The target was the calcium/calmodulin-dependent protein kinase II association-domain-containing protein from Gammaproteobacteria.

Target sequence: MKVAKYCLPIALSAVTTLPIQAAAQSCQSVTEEHALALFERWNDSLISGDPEQVALLYQNDALLLPTVSSQPRLTPQERIDYFRHFLADKPSGKLDSHHFQSACNTATLAGLYTFDFAASGKQVAARYSFTYRWDGQQWLISHHHSSLLPSG

Starting minibinder: MSIAAKLARLKRQLRDLFKRVATPEPSEEVYRDLLQLQQDVQEVADEMERKGDTDAVHLDEKQYLQNRIDNLIRYEREKMREKVRRGGKVTLLQ

Structure prediction before any mutation:
Amino acid sequence: MKVAKYCLPIALSAVTTLPIQAAAQSCQSVTEEHALALFERWNDSLISGDPEQVALLYQNDALLLPTVSSQPRLTPQERIDYFRHFLADKPSGKLDSHHFQSACNTATLAGLYTFDFAASGKQVAARYSFTYRWDGQQWLISHHHSSLLPSG
Amino acid sequence: MSIAAKLARLKRQLRDLFKRVATPEPSEEVYRDLLQLQQDVQEVADEMERKGDTDAVHLDEKQYLQNRIDNLIRYEREKMREKVRRGGKVTLLQ
């Protein structure tokens, strides 16, 4: 006499709530040459005269500490507002010097640059820092500080 | 030609178009050149996908080109609409 042992497979819909571990994003680096190209990208955007085209190069939560305004710009709209005024005089920048550092998903380009303002004929020399961050698809500006070059 | 070289060429073409877009007058030639550049970037993007190219520099350059060209097309199109509103003539490729 054989009694068949039925293990009824309980279809446990085990909702396996494995924690979605945000896998640490792979470290991306930028080369010095690429960081200089990121500056040229920003500088070229000034030619359009459209403040939104400049602002697209900044991360949504980026910080701008601009040369010619006392107000930090913390939002996309605040940066657009600054660039609307900045672009009115038709600026063009040139790096006079640069210092490059990189780390995991971040890079800094800093040094001296000069702006020529075609509309007014003025020239402004300044110190700069650009911090770039990798967001998984692009290198965008996360921090930009610009201040007047002091006299000697 | 390598992906890097193609992206570098497209970037130079974009820079030249920036100068031409900067004027207030719309240009149907500039608009057509932007559309052609958009297609050329898409072809490189498709090649990157087929080859499994995940190089961060290539991805960044490709994404930049796509975003910027889309913005410039919108900008040039708006200049054409404004000219038509003022009674001007514009022939668009639609």
């Amino acid at each position: 006499m054989k009694v068949a042992k039925y293990c009824l497979p309980i279809a446990l819909s085990a909702v396996t709530t494995l924690p979605i571990q945000a896998a640490a994003q792979s470290c991306q680096s930028v080369t010095e040459e690429h960081a200089l190209a990121l500056f040229e990208r920003w500088n070229d955007s000034l030619i359009s005269g459209d403040p939104e085209q400049v602002a697209l190069l900044y991360q949504n939560d980026a910080l701008l500490l601009p040369t010619v305004s006392s107000q930090p710009r913390l939002t996309p709209q605040e940066r657009i507002d600054y660039f609307r005024h900045f672009l009115a005089d038709k600026p063009s920048g040139k790096l006079d010097s640069h210092h490059f550092q990189s780390a995991c998903n971040t890079a800094t380009l800093a040094g001296l640059y000069t702006f020529d303002f075609a509309a007014s004929g003025k020239q402004v020399a300044a110190r700069y820092s650009f911090t770039y961050r990798w967001d998984g698809q692009q290198w965008l500006i996360s921090h930009h500080h610009s201040s007047l070059l002091p006299s000697g | 030609m390598s992906i890097a070289a193609k992206l570098a060429r497209l970037k130079r073409q974009l820079r030249d178009l920036f100068k031409r877009v900067a004027t207030p007058e719309p240009s149907e030639e500039v608009y057509r050149d932007l559309l052609q550049l958009q297609q050329d970037v898409q072809e490189v993007a498709d090649e990157m996908e087929r080859k499994g190219d995940t190089d961060a520099v290539h991805l960044d350059e490709k994404q930049y080109l796509q975003n910027r060209i889309d913005n410039l097309i919108r900008y040039e199109r708006e200049k054409m609409r404004e000219k038509v509103r003022r009674g001007g003539k514009v022939t668009l490729l639609q």

All structures and effects on binding described here were computed, not measured.

## Mutant 1: D60E

With D60E, predicted binding to the target dropped sharply. In the starting design, Asp60 on the binder's third helix formed a salt bridge with the target's Arg41, hydrogen-bonded to His34 and the Trp139 backbone, and rested against Gln138. The mutant could not be placed reliably on the target. Glutamate keeps the charge, so its extra methylene may have pushed the carboxylate out of register with these partners.

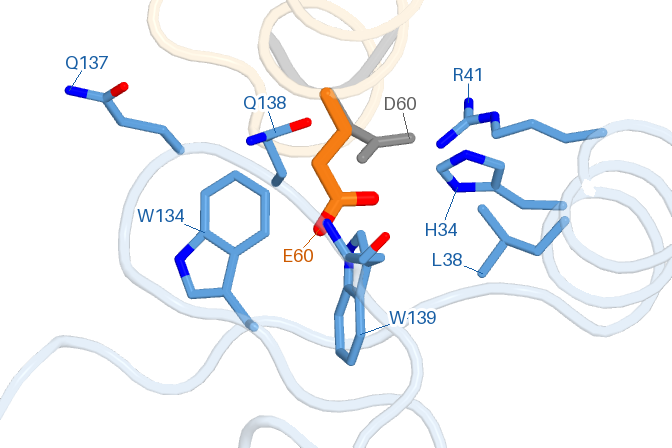
D60E overlaid on the parent's pose, with the old side chain gray, the new one orange, and target residues, including His34, Arg41 and Trp139, blue. Each close-up shows one of several predicted models, with close polar atoms joined by dashes; only those that persist from model to model count as bonds in the text.

## Mutant 2: R15N

R15N in the binder was expected to lower affinity severely. Arg15, on the first helix, had made a salt bridge with Asp44 on a target helix, and with asparagine there no convincing binding mode emerged. A short, neutral amide probably could not replace either the reach or the charge of arginine.

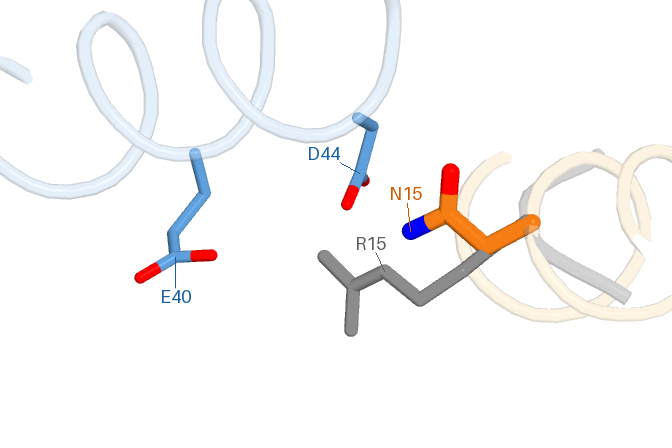
R15N superimposed on the parent's pose, with the target's Glu40 and Asp44.

## Mutant 3: N67Q

Had N67Q been made, binding would probably have been much the same. Asn67, on the binder's third helix, only grazed the target's loop residue Gln138, and glutamine did likewise. Lengthening the amide side chain apparently found nothing new, and Asn67 stayed.

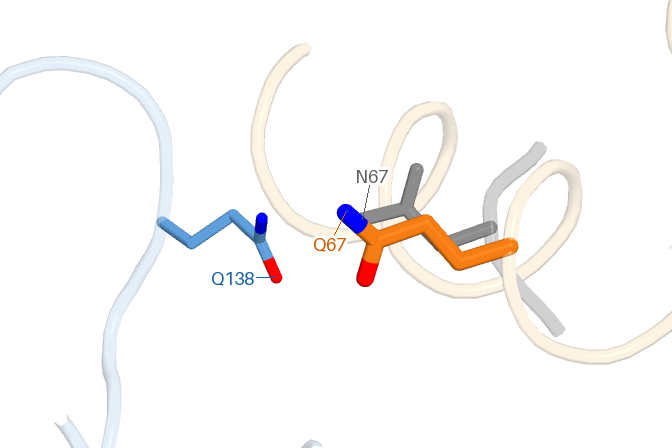
N67Q beside the target's Gln138.

## Mutant 4: Y75R

The predicted affinity conferred by Y75R far exceeded that of the parent. Tyr75, farther along the binder's third helix, had merely brushed the target's Ser48 and Asp50, whereas arginine formed a salt bridge with Asp50. A long, positive side chain seemed better suited to this acidic loop residue.

The first helix also engaged more fully: the binder's Phe18 gained contact with the target's Ile47 and Gln53, and its Val21 with Ser48. Meanwhile, the binder's Arg68 lost a hydrogen bond to the Gln53 backbone. The benefit may therefore have come from resettling as well as charge pairing. This mutant became the parent.

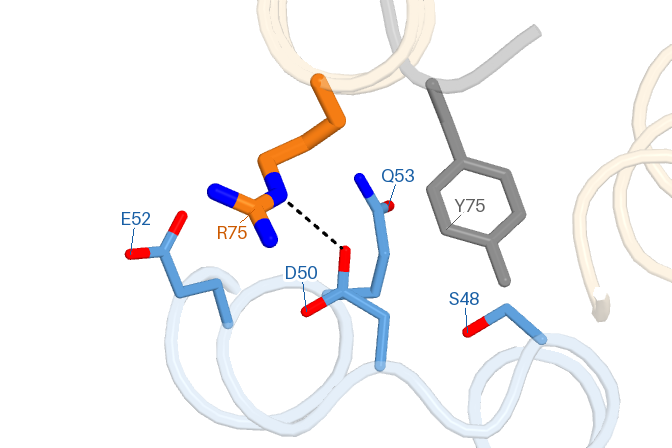
Y75R with the target's Ser48, Asp50, Glu52 and Gln53.

## Mutant 5: Q63S

When Q63S was tried, modelled binding rose. Gln63, on the binder's third helix, had leaned against the target's Gln138. Serine kept that contact and added a hydrogen bond to the neighboring Gln137 backbone, although the binder's Phe18 lost touch with the target's Gln53. The new bond may have helped, but so might simply removing a poorly suited glutamine. Q63S was carried forward with Y75R.

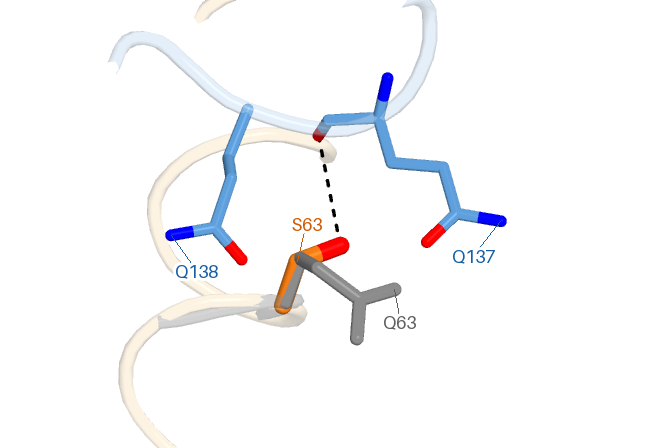
Q63S next to the target's Gln137 and Gln138.

## Mutant 6: F18R

F18R was expected to weaken binding greatly. Phe18, on the binder's first helix, lay across the target's Asp44, Ser45, Ile47 and Ser48. Arginine touched the same residues, so the contacts alone did not explain the loss. Possibly a flexible, charged chain covered this helical surface less well than a flat, nonpolar ring.

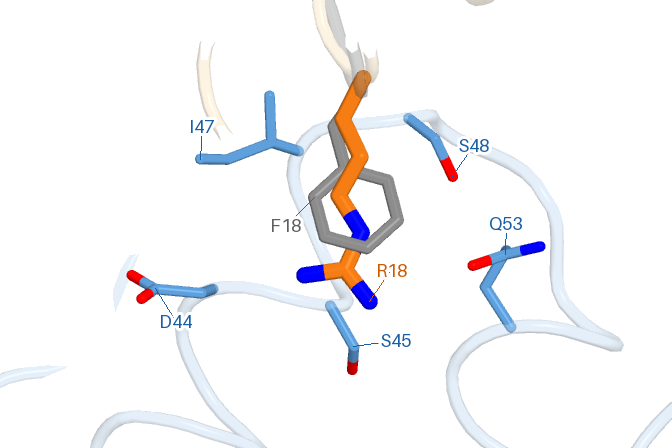
F18R, with the parent binder overlaid on the new pose, near the target's Asp44, Ser45, Ile47 and Ser48.

## Mutant 7: D60N

If D60N had been made, binding would probably have been badly compromised. Asparagine still touched the target's His34, but the salt bridge with Arg41 became a hydrogen bond, and the bonds to His34 and the Trp139 backbone disappeared. The binder's Ser63 and Asn67 also lost their hydrogen bonds to the target's Gln137 and Gln138. Since asparagine is almost the same size as aspartate, this suggested that the carboxylate itself organized the surrounding contacts.

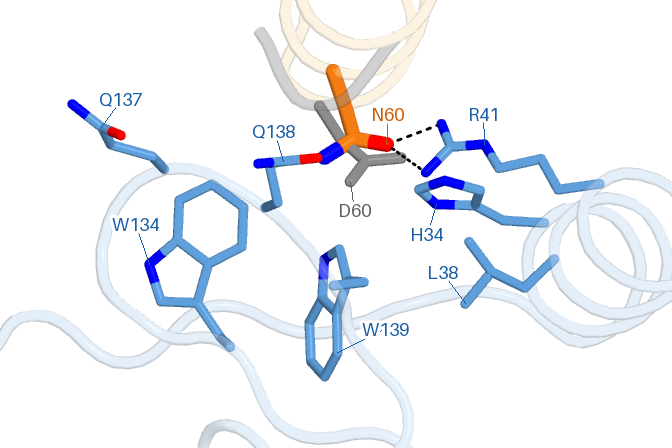
D60N among the target's His34, Arg41, Gln137, Gln138 and Trp139.

## Mutant 8: K11L

The computed affinity with K11L roughly equaled the parent's. Neither lysine nor leucine at this position on the binder's first helix made a lasting contact with the target, which probably explains why exchanging a charge for a hydrophobic group mattered so little. Lys11 was retained.

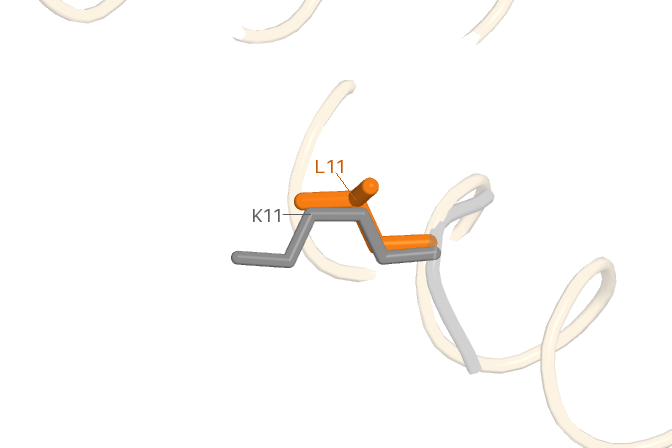
K11L, with no target residue near enough to be shown.

## Mutant 9: D60K

D60K was tried, and predicted binding fell steeply. No dependable arrangement of the complex was found. Lysine would bring a positive charge toward the target's Arg41 and could not accept hydrogen bonds as the binder's Asp60 could, so repulsion and lost bonding were both plausible causes.

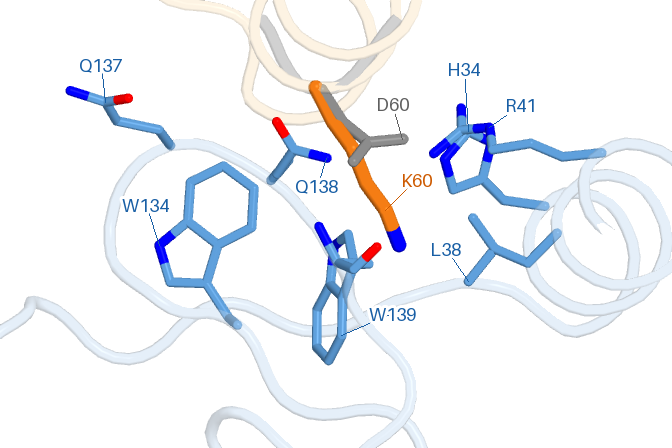
D60K placed on the parent's pose, with the target's His34, Arg41 and Trp139.

## Mutant 10: F18N

F18N in the binder was expected to reduce affinity. Asparagine kept contact with the target's Ile47 but gave up Asp44, Ser45 and Ser48, presumably because it was too small to span the surface under the ring. The penalty was milder than with arginine, which had kept those contacts, so side-chain character seemed to matter as well as coverage.

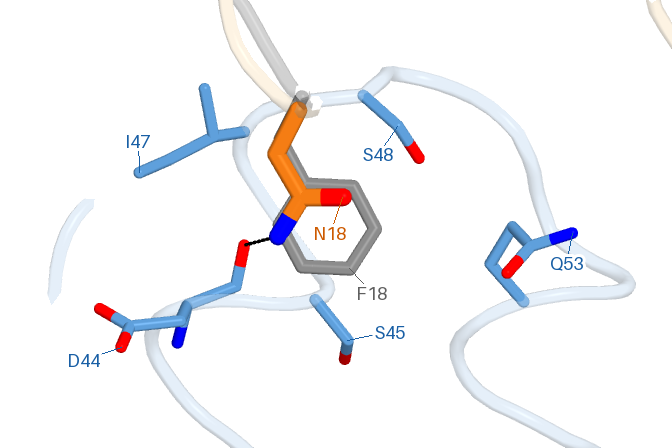
F18N facing the target's Asp44, Ser45, Ile47 and Ser48.

## Mutant 11: R15M

Had the binder carried R15M, binding would probably have suffered heavily. In this parent, Arg15 lay against the target's Asp44 and Ile47 while pairing with the Asp44 charge. Methionine merely touched Asp44. The binder's Phe18 also slipped off the target's Asp44 and Ser45, and its Asn67 lost the hydrogen bond to Gln138. A long side chain without a polar tip was apparently not enough.

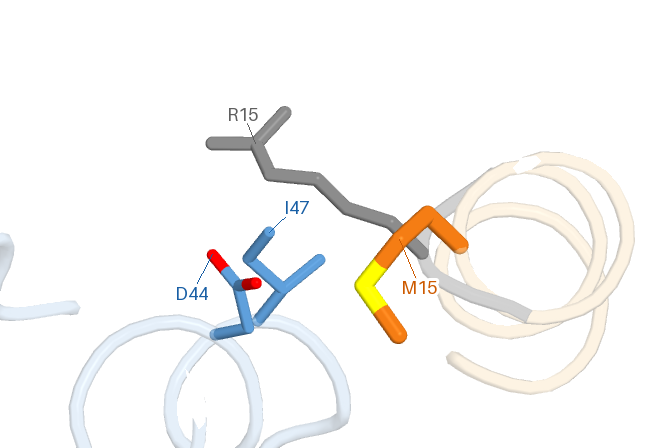
R15M alongside the target's Asp44 and Ile47.

## Mutant 12: K19M

The affinity predicted for K19M was about level with the parent's. Lys19, on the binder's first helix, rested on the target's Ile47, and methionine did the same, although the binder's Phe18 lost contact with the target's Ser45. Lysine was probably using its hydrocarbon stem here, which methionine can mimic. The mutation was not kept.

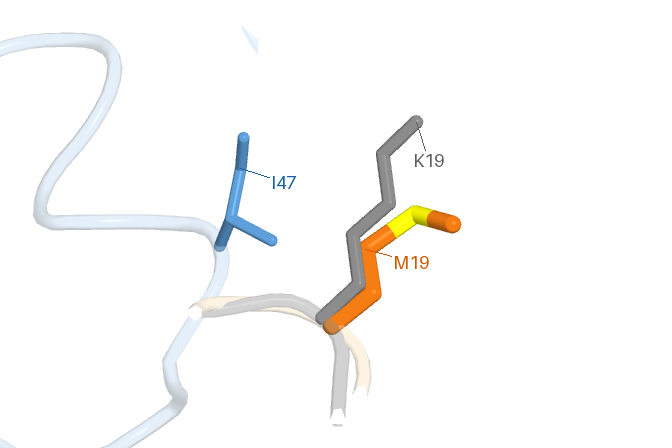
K19M beside the target's Ile47.

## Mutant 13: R15H

With R15H, modelled binding declined. Histidine hydrogen-bonded to the target's Asp44 in place of the salt bridge, and neither it nor the binder's Lys19 stayed against the target's Ile47. Preserving a polar link to Asp44 may explain why histidine cost less than asparagine or methionine had.

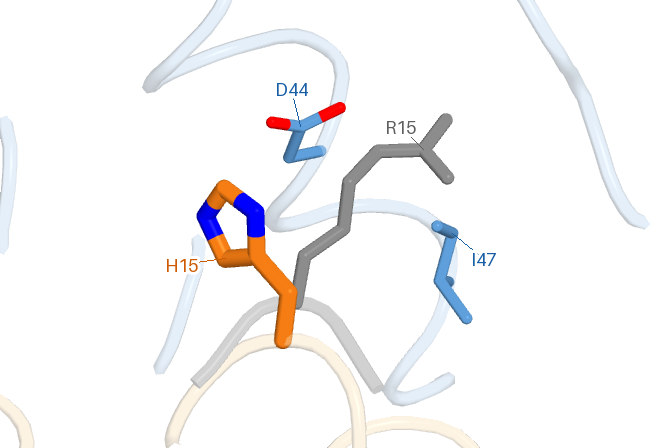
R15H with the target's Asp44 and Ile47.

## Mutant 14: R68S

R68S was expected to raise affinity substantially. Arg68, on the binder's third helix, had lain against the target's Gln53, Leu56 and Leu57, hydrogen-bonding to both the side chain and backbone of Gln53. Serine gave up that packing and bonded to Gln53 through its own hydroxyl and backbone.

Elsewhere, the binder's Phe18 regained Gln53 and its Ala56 met the target's Gln28 and Trp134, while its Arg75 lost salt bridges with the target's Asp50 and Glu52. Removing a bulky side chain may have let the helices seat better, enough to outweigh those losses. R68S joined Y75R and Q63S in the parent.

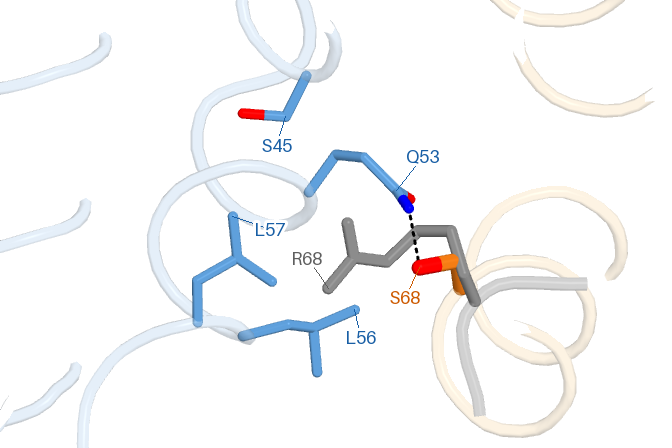
R68S near the target's Ser45, Gln53, Leu56 and Leu57.

## Mutant 15: D60Q

If D60Q had been introduced, binding would probably have been impaired. Glutamine kept the hydrogen bond to the target's Trp139 backbone and touched Arg41 and Gln138, but lost the salt bridge and the bond to His34. The binder's Ala56 and Glu61 lost their packing against the target, and its Lys11 came close to the similarly charged Arg41. The surviving backbone bond may have made this less damaging than the earlier replacements of Asp60.

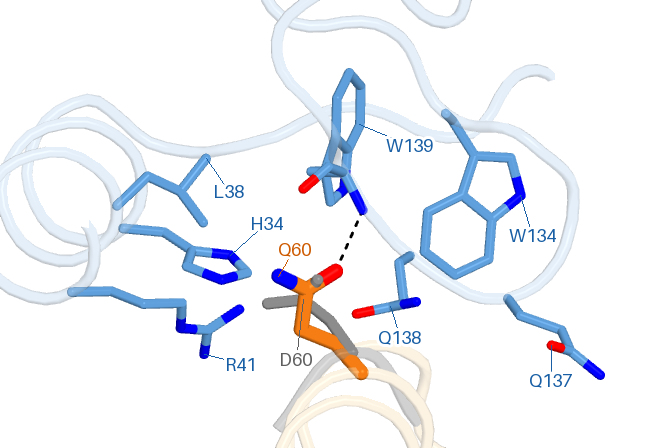
D60Q amid the target's His34, Arg41, Trp134, Gln138 and Trp139.

## Mutant 16: R74S

The modelled affinity conferred by R74S essentially matched that of the parent. Arg74, on the binder's third helix, had formed a salt bridge with the target's Glu52, whereas serine found no regular partner. The bridge apparently contributed little, as can happen when pairing two charges barely repays the cost of stripping away their water. The parent kept Arg74.

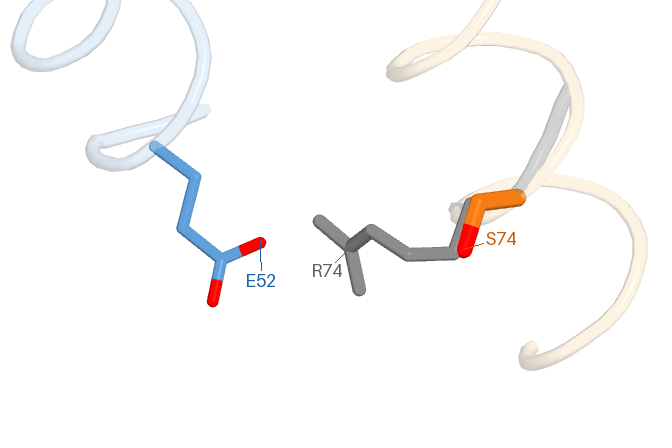
R74S and the target's Glu52.

## Mutant 17: D60Y

When D60Y was tried, computed binding plunged. The mutant had no trustworthy placement on the target, so its contacts could not be read. A bulky, neutral ring probably could neither fit between the target's Arg41 and its Gln137 to Trp139 segment nor reproduce the bonds of the binder's aspartate.

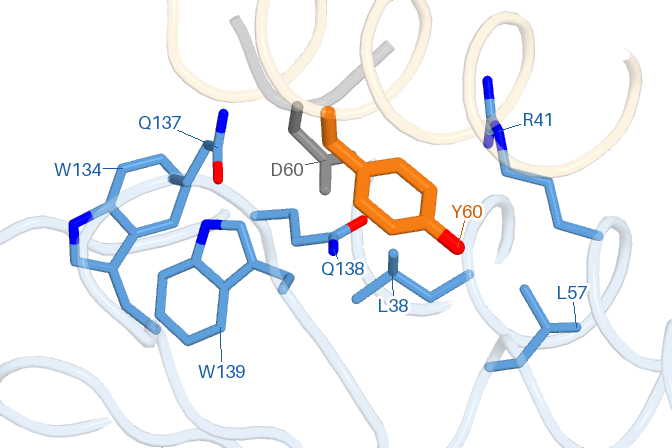
D60Y overlaid on the parent's pose, with the target's Leu38, Arg41, Leu57, Trp134 and Trp139.

## Mutant 18: S63Y

S63Y in the binder was expected to leave affinity roughly intact. Tyrosine lost serine's hydrogen bond to the target's Gln137 backbone but lay against both Gln137 and Gln138, while the backbone of the binder's Ser68 stopped bonding to the target's Gln53. Broader packing may have offset these losses, suggesting that position 63 required neither a small residue nor that particular bond. Ser63 remained.

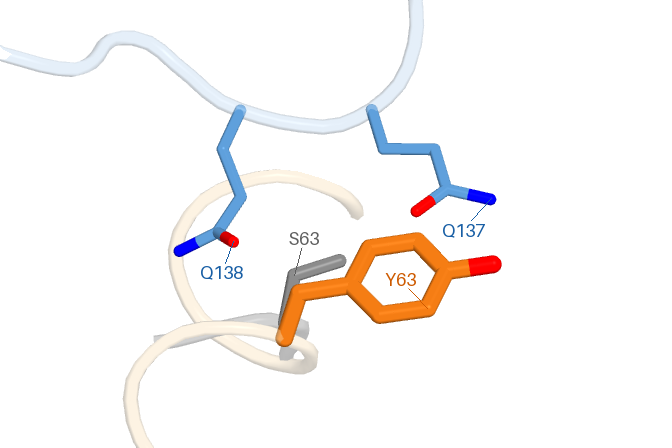
S63Y next to the target's Gln137 and Gln138.

## The final design

The best design of the series combined Q63S, R68S and Y75R. Its interface was modelled with confidence, and it was predicted to bind far better than the start.

Final sequence: MSIAAKLARLKRQLRDLFKRVATPEPSEEVYRDLLQLQQDVQEVADEMERKGDTDAVHLDEKSYLQNSIDNLIRREREKMREKVRRGGKVTLLQ

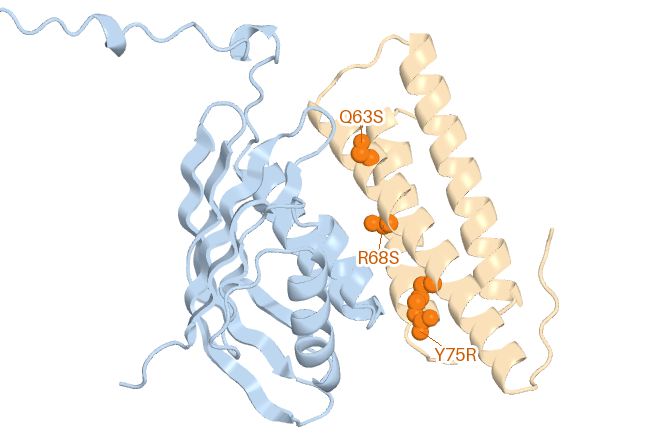
The final complex, with the target pale blue, the binder pale orange, and the side chains from Q63S, R68S and Y75R as orange spheres.

## What this target wants from a binder

Above all, the predictions favored aspartate at binder position 60, where a short, negative side chain linked the target's His34, Arg41 and Gln137 to Trp139 segment. On the binder's first helix they favored arginine at 15, paired with the target's Asp44, and phenylalanine at 18, spread over the helical surface around Ile47.

Along the third helix, they preferred a small, polar serine to arginine at 68, opposite the target's Gln53. Serine was better than glutamine at 63, with tyrosine about as good. Arginine was better than tyrosine at 75, near the target's Asp50 and Glu52, although its salt bridges did not persist in the final design. Binder positions 11, 19, 67 and 74 each tolerated the one substitution tried.

The predictions argued against lengthening, neutralizing or reversing the charge of the binder's Asp60, replacing Arg15 with a shorter or uncharged residue, and exchanging the Phe18 ring for a polar or charged side chain.